Mutations in a minibinder against a bacterial Cu(I)-responsive transcriptional regulator

The target is a bacterial Cu(I)-responsive transcriptional regulator.

Target sequence: MNIGELAKNSGVNSKMIRHYESIKLIPKAQRNSSGYRVYGDKDVHTLSFVRRARSLGFPLEEIKLLLGLWKNKKRTSSKVKELAQKHIDELQNKIDDLQSMRDSLDHLVKNCHGDDRPDCPIIESLSK

Starting binder sequence: KWGRLRLLSPVAQIYARMYIGVFQSDLDEIEGDRKRDEILAAMSPDVWRQVSLFAAYFYDLNQ

The two are predicted to dock like this:
């Protein structure tokens, strides 16, 4: 199949497929006699795996590791669990950071008079 | 999403615009690949490292 058919079947647009090739997340495509990319069902499964991992928020570097583990039939579930647990911890850190930002802004809003006066603890805090 | 471009070295900023520009263009697959490969070949490894990290960020926001 061509790159357009691969994009349709995998849910990954052709621009992303070419970028993934450039960063070596996926191997260089085989080419036909006219120089156009040729793909098979294996490539659909590979890109579907990448798309699903991205939807869970994995960065591309970790997706490369996951692809390696997925293609290694002698992998252990403990290796995959370790990588997923690391990602859960990173997501938890982001949740905590966002919550801290939310709480800080909420505190500033609660101390702001919210009228025509120019003084505002929100602006004052941001200007420091 | 272009705001993080300022974090790259000046040369890497130029190449990041060129690299992403190939994929945003109306070039067909063969011309697009030729232009991309030309751009990739022109970058030092450090410039490419910066450009590829920026492109990963850029495309993460477009998904």
């Amino acid at each position: 199949m061509n790159i357009g058919e691969l994009a349709k079947n995998s849910g990954v647009n052709s621009k992303m497929i070419r970028h993934y090739e450039s960063i070596k997340l996926i191997p260089k495509a085989q080419r036909n006699s006219s120089g156009y990319r040729v793909y098979g069902d294996k490539d659909v499964h590979t890109l579907s795996f990448v798309r699903r991992a991205r939807s869970l928020g994995f960065p591309l570097e970790e997706i490369k590791l996951l692809l390696g583990l997925w293609k290694n039939k002698k992998r252990t579930s403990s290796k995959v669990k370790e990588l997923a647990q690391k990602h859960i911890d990173e997501l938890q850190n982001k949740i905590d950071d966002l919550q801290s930002m939310r709480d800080s802004l909420d505190h500033l809003v609660k101390n702001c008079h919210g009228d025509d006066r120019p003084d505002c603890p929100i602006i004052e805090s941001l200007s420091k | 999403k272009w705001g993080r471009l300022r974090l790259l070295s000046p040369v890497a900023q130029i190449y990041a615009r060129m690299y992403i520009g190939v994929f945003q263009s109306d070039l067909d697959e063969i011309e697009g690949d030729r232009k991309r490969d030309e751009i990739l070949a022109a970058m030092s490894p450090d410039v490419w490292r910066q450009v590829s990290l920026f492109a990963a960020y850029f495309y993460d926001l477009n998904q």

Nothing here is measured in the laboratory; all structures and effects on binding are computed predictions.

Trial 1. Following Trp48Phe, the complex is predicted to be about as stable as that of the parent, the best design so far. In binder helix 4, Trp48 rests against target Ser22 and Ile23, while the smaller phenylalanine reaches only Ile23. Changes elsewhere may balance out: binder Tyr19 loses its hydrogen bond to target Ser22, for example, while binder Asp37 gains a salt bridge with target Lys28. The starting design remains the parent, since only improvements are carried forward.

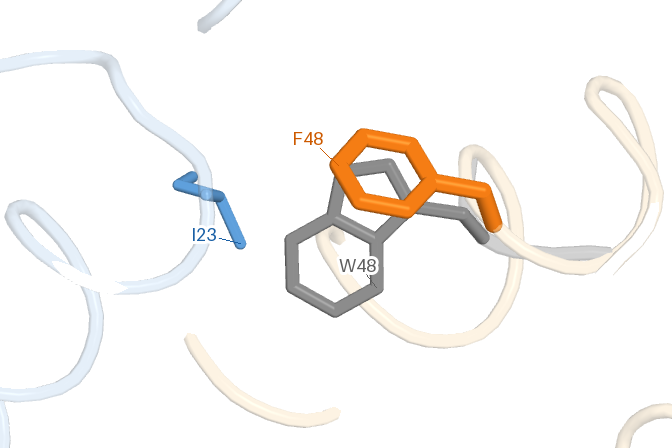
Trp48Phe beside target Ile23, with the old binder laid onto the new pose, the old side chain in gray, the new in orange and the target residue in blue. Each close-up shows one of several predicted models, with close polar atoms joined by dashes; the discussion ignores those that don't recur across predictions.

Trial 2. Arg36Glu is a predicted loss for binding. Arg36, in binder helix 3, forms a salt bridge with target Glu21 and hydrogen bonds with target Ser22 and the backbone of target Arg18. The variant cannot be placed reliably on the target. Glutamate probably repels Glu21, and it cannot donate hydrogen bonds as arginine does.

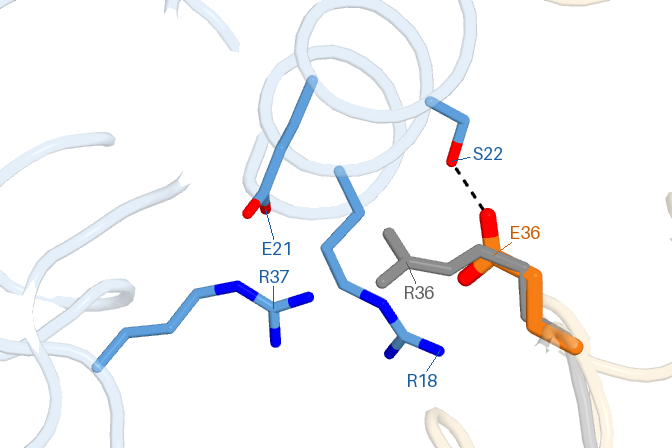
Arg36Glu with target Arg18, Glu21, Ser22 and Arg37.

Trial 3. Carrying Asp33Leu, the binder is expected to bind worse than the parent. Asp33, also in binder helix 3, forms salt bridges with target Arg31 and Arg37. The variant's binding geometry is uncertain, but a hydrophobic leucine presumably deprives these arginines of a countercharge.

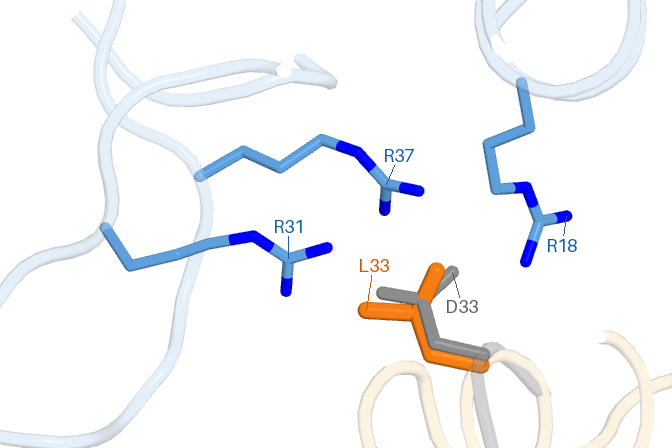
Asp33Leu, laid onto the parent's pose, with target Arg18, Arg31 and Arg37.

Trial 4. For Tyr59Asp, the predicted outcome is essentially no change in affinity. Tyr59, in binder helix 4, lies against target Met16 and His19, and its backbone hydrogen bonds to target Arg54. Aspartate keeps no consistent contact with the target. The contacts do not explain why this costs so little.

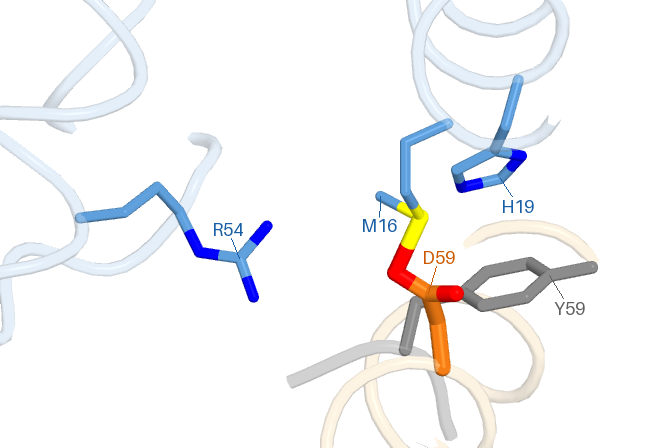
Tyr59Asp with target Met16, His19 and Arg54.

Trial 5. Glu29Tyr together with Asp33Glu is predicted to be detrimental to binding. In binder helix 3, Glu29 touches target Tyr36 and holds target Arg37 through a salt bridge and a hydrogen bond to its backbone. Binder Asp33 pairs with target Arg31 and Arg37. No dependable complex emerges for the variant. Removing one carboxylate and extending the other may spoil the match to these arginines, but the two effects cannot be separated.

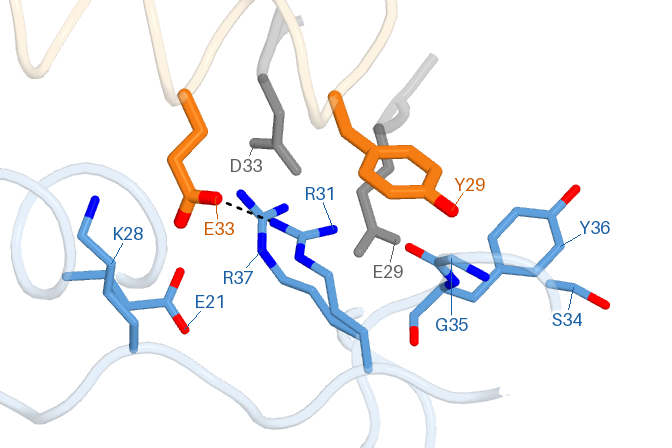
Glu29Tyr and Asp33Glu with target Glu21, Lys28, Arg31, Ser34, Gly35, Tyr36 and Arg37.

Trial 6. With Ala55Leu in the binder, computed binding worsens. Ala55, in binder helix 4, only grazes target His19, and where the leucine would sit is unclear. The larger side chain may simply not fit, since a light contact need not mean spare room.

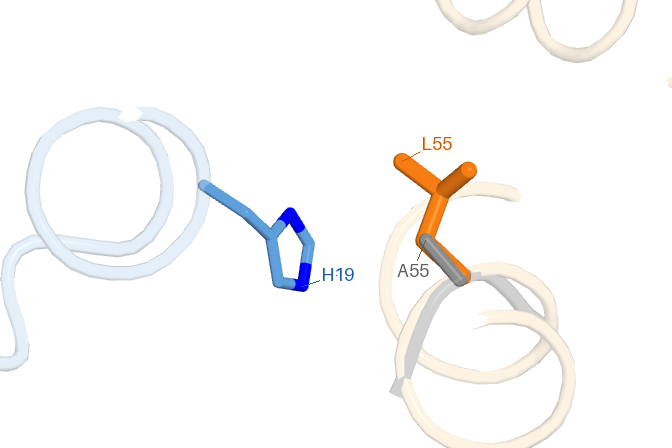
Ala55Leu beside target His19.

Trial 7. Following Glu29Asp and Ile30Asp, the modelled complex is less stable. In the parent's helix 3, Glu29 pairs with target Arg37, and Ile30 covers Gly35 and Tyr36 of the target. The variant has no trustworthy placement. Shortening the acid at position 29 or putting a charge in place of the nonpolar isoleucine could be responsible, and this trial cannot tell which.

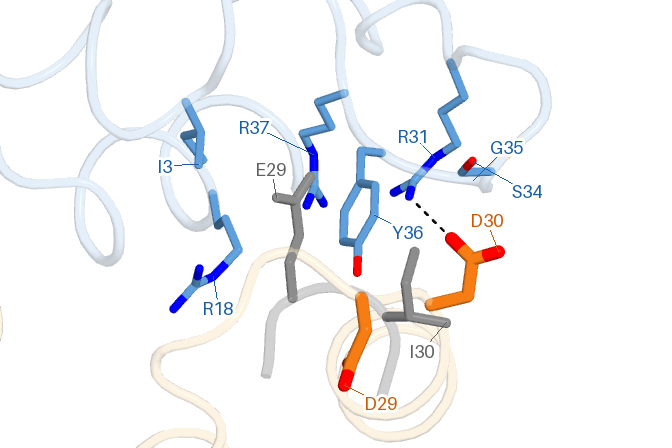
Glu29Asp and Ile30Asp with target Ile3, Arg18, Arg31, Ser34, Gly35, Tyr36 and Arg37.

Trial 8. Ile30Ala combined with Arg36Leu is a predicted loss for binding. Alanine offers less surface than binder Ile30 to target Gly35 and Tyr36, and leucine cannot reproduce the polar bonds of binder Arg36 to target Arg18, Glu21 and Ser22. Either loss could matter, though the variant's own contacts remain undetermined.

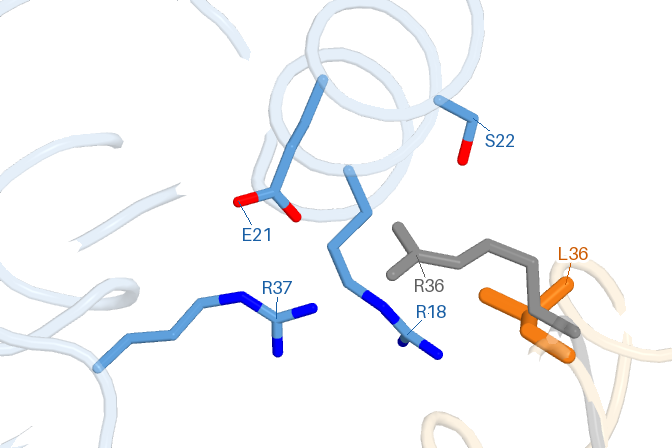
Arg36Leu with target Arg18, Glu21, Ser22 and Arg37.

Trial 9. Carrying Tyr19His and Ser52Leu, the binder is expected to bind worse than the parent. Tyr19, in binder helix 2, nestles against target His19 and Ser22 and hydrogen bonds to both. Ser52, in binder helix 4, just brushes target His19 and Ile23. Histidine may be too short to keep those bonds, or leucine may crowd the target helix; without a reliable structure, both are conjectures.

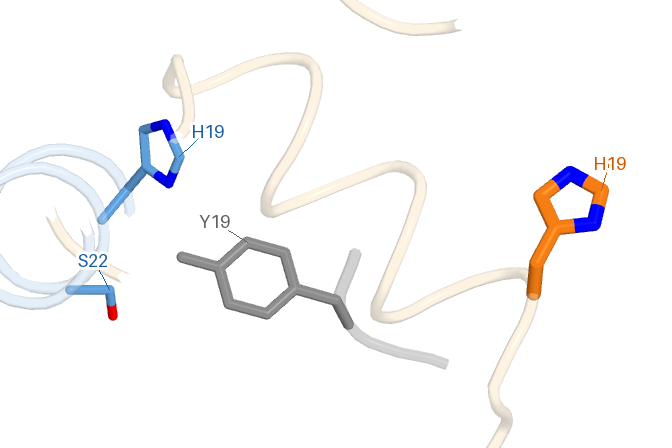
Tyr19His, laid onto the parent's pose, with target His19 and Ser22.

Trial 10. For Phe23Leu with Asp60His, the predicted outcome is a loss of affinity. Phe23, in binder helix 2, lies along target Lys15 and Arg18, and its backbone hydrogen bonds to that lysine. Asp60, in a binder loop, forms a salt bridge with target Arg54. The variant settles into no clear binding mode, perhaps for lack of the flat ring, the negative charge or both.

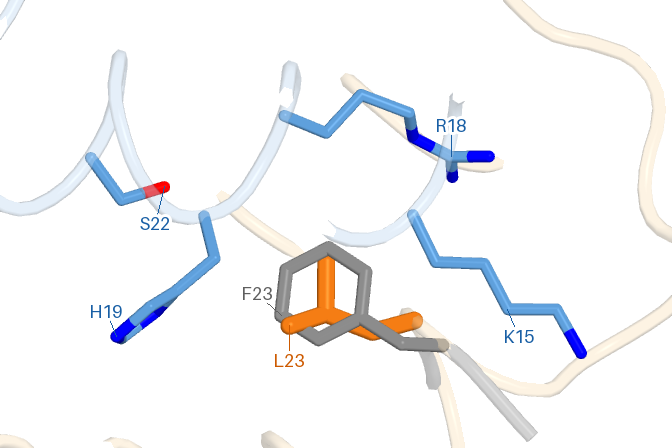
Phe23Leu with target Lys15, Arg18, His19 and Ser22.

Trial 11. Tyr19Phe is predicted to be detrimental to binding. This mutation removes only the hydroxyl through which binder Tyr19 bonds to target His19 and Ser22, yet it leaves the binder's position uncertain. Because the Ser22 bond disappears without a net penalty in trial 1, the bond to target His19 is probably the more important one.

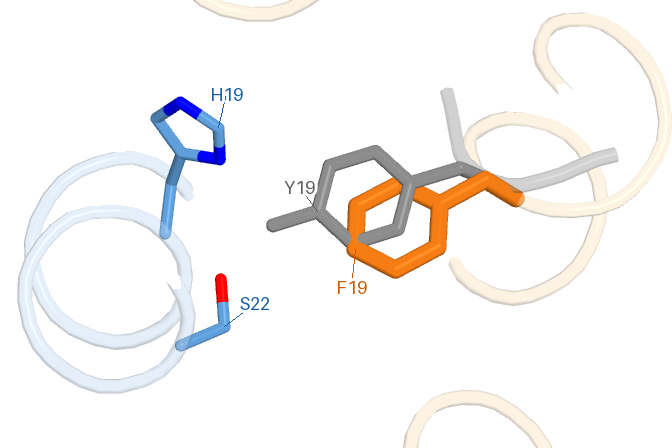
Tyr19Phe with target His19 and Ser22.

Trial 12. With Tyr19Glu and Tyr59Trp in the binder, computed binding worsens. Both of the parent's tyrosines touch target His19, and no contacts can be assigned securely to their replacements. Losing binder Tyr19 could be enough, judging from trial 11, although a bulkier ring beside target Met16 may contribute.

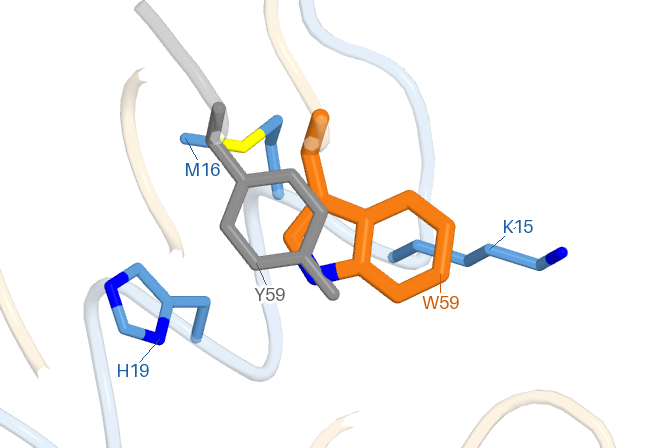
Tyr59Trp with target Lys15, Met16 and His19.

Trial 13. Following Tyr59Phe, the complex is predicted to be more stable. Binder Phe59 still meets target Met16 and His19, adds target Lys15, and switches its backbone hydrogen bond from target Arg54 to Asn13. Binder Asp60 now also touches target Met16. Without the hydroxyl, the ring seems to settle better against the methionine and the lysine's hydrocarbon stem. This variant becomes the parent.

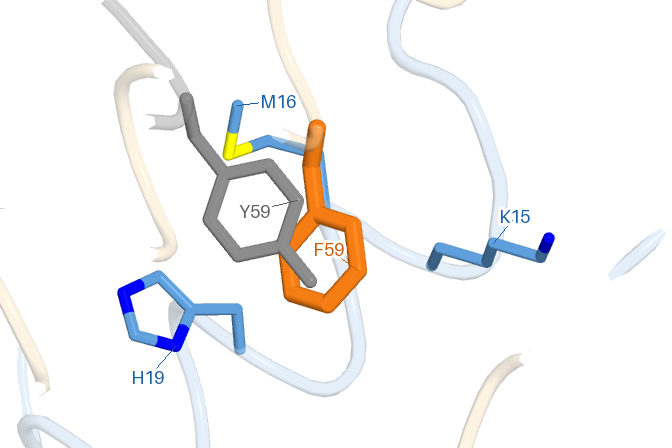
Tyr59Phe with target Lys15, Met16 and His19.

Trial 14. Asp28Ser is predicted to be binding-neutral. Asp28, in a binder loop, only skims target Tyr36, and serine makes no lasting contact, suggesting a peripheral position. Among other shifts, binder Leu40 gains contact with target Ser22, while binder Glu29 loses its hydrogen bond to the backbone of target Arg37. The mutation is not kept.

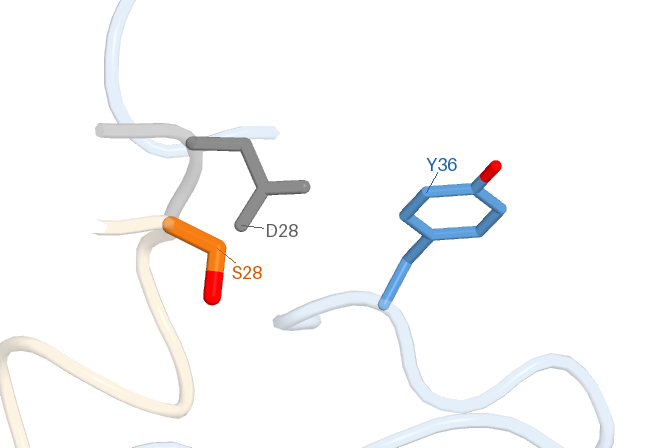
Asp28Ser beside target Tyr36.

Trial 15. Carrying Leu61Asp, the binder is expected to bind better than the parent. Leu61, in the loop after binder helix 4, has no regular partner on the target. Aspartate sits against target Asn13 and hydrogen bonds to it, and binder Ala55 closes onto target His19. A carboxylate is a good acceptor for this polar site, which plausibly explains the gain. Asp61 joins Phe59 in the parent.

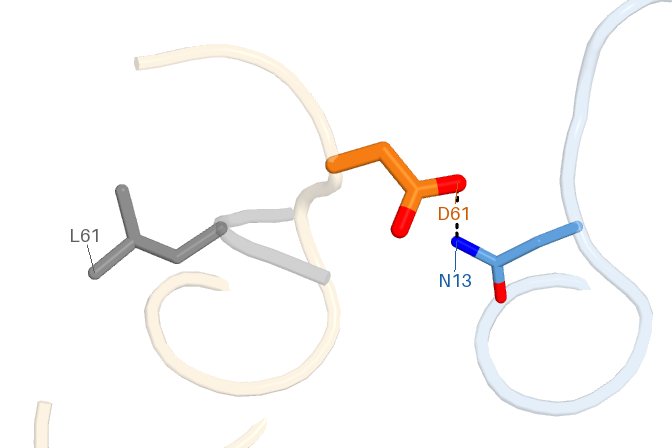
Leu61Asp beside target Asn13.

Trial 16. For Trp48Phe with Leu53Asn, the predicted outcome is a gain of affinity. In binder helix 4, Leu53 makes no persistent target contact, whereas Asn53 touches target Leu60 and hydrogen bonds to its backbone and to target Glu61. Binder Phe48 again keeps only target Ile23. Elsewhere, binder Leu40 comes to rest on target Ser22 and Ile23, while binder Tyr19 and Glu29 give up some hydrogen bonding. Since Trp48Phe alone is neutral on an earlier parent, the asparagine's amide is the likelier source of the gain, though the two may cooperate. Both are carried forward.

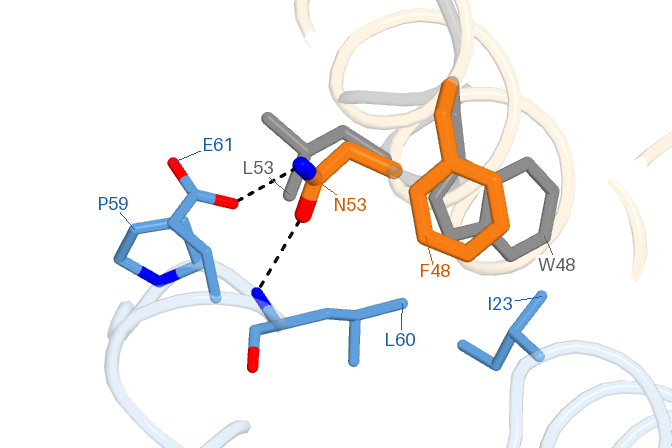
Trp48Phe and Leu53Asn, with the old binder laid onto the new pose, beside target Ile23, Pro59, Leu60 and Glu61.

Trial 17. Glu29Asp is predicted to be neutral for binding relative to the parent. Binder Glu29 now forms salt bridges with target Arg18 and Arg37, and the shorter aspartate pairs with target Arg31 and Arg37. The arginine cluster apparently accepts either acid. This points to Ile30Asp as the likelier cause of the loss in trial 7, although the parents differ. Glu29 stays.

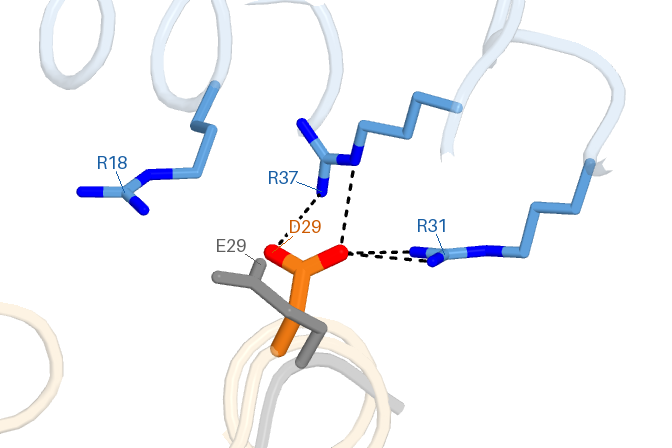
Glu29Asp with target Arg18, Arg31 and Arg37.

Trial 18. With Phe48Val and Phe59Pro in the binder, computed binding worsens greatly. Binder helix 4 loses the ring that meets target Ile23 and the ring that meets target Lys15, Met16 and His19, and no credible complex results. Aspartate is tolerated at position 59 in trial 4, so losing that ring is an incomplete explanation. Proline may distort the helix, and valine may fall short of target Ile23, but neither is tested alone.

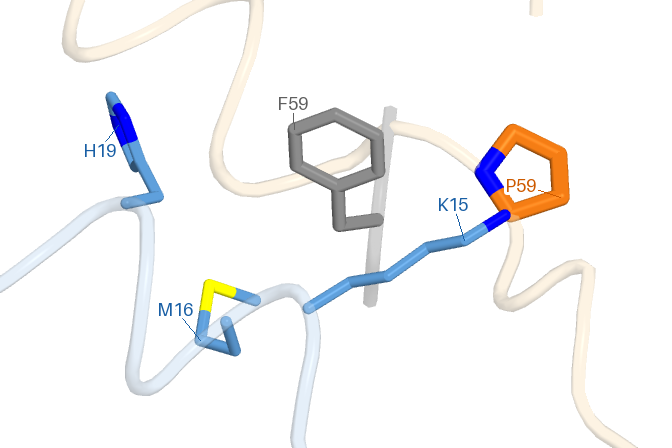
Phe59Pro, laid onto the parent's pose, with target Lys15, Met16 and His19.

The best design of the series is that of trial 16. It carries Trp48Phe, Leu53Asn, Tyr59Phe and Leu61Asp, has a confidently modelled interface, and is predicted to bind far better than the starting design.

Final binder sequence: KWGRLRLLSPVAQIYARMYIGVFQSDLDEIEGDRKRDEILAAMSPDVFRQVSNFAAYFFDDNQ

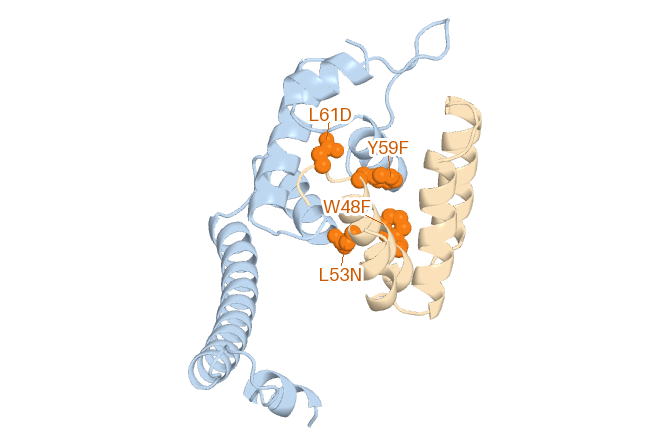
The whole final complex, with the target in pale blue, the binder in pale orange and the side chains that differ from the start as orange spheres.

Against the target helix running through Lys15 to Ile23, the predictions favor aromatic side chains with carefully placed polar groups. Binder position 19 prefers tyrosine, whose hydroxyl bonds to target His19, whereas position 59 does best with phenylalanine. Binder Phe23, Leu40 and either phenylalanine or tryptophan at position 48 extend this packing, and alanine suits position 55 better than leucine.

Around that helix, the predictions favor complementary charges and hydrogen bonds. Acids at binder positions 29 and 33 face target Arg18, Arg31 and Arg37, with either length accepted at 29, and binder Asp37 and Asp60 pair with target Lys28 and Arg54, respectively. Binder position 36 prefers arginine, which hydrogen bonds to target Ser22. Short polar side chains are favored over leucine at binder positions 53 and 61: asparagine toward target Leu60 and Glu61, and aspartate toward target Asn13.

The predictions argue against removing the binder's Tyr19 hydroxyl, making position 33 hydrophobic, reversing the charge at 36 or adding bulk at 55. On the weaker evidence of paired mutations, they also discourage replacing binder Ile30 with a small or charged residue. The largest predicted loss comes from combining valine at 48 with proline at 59.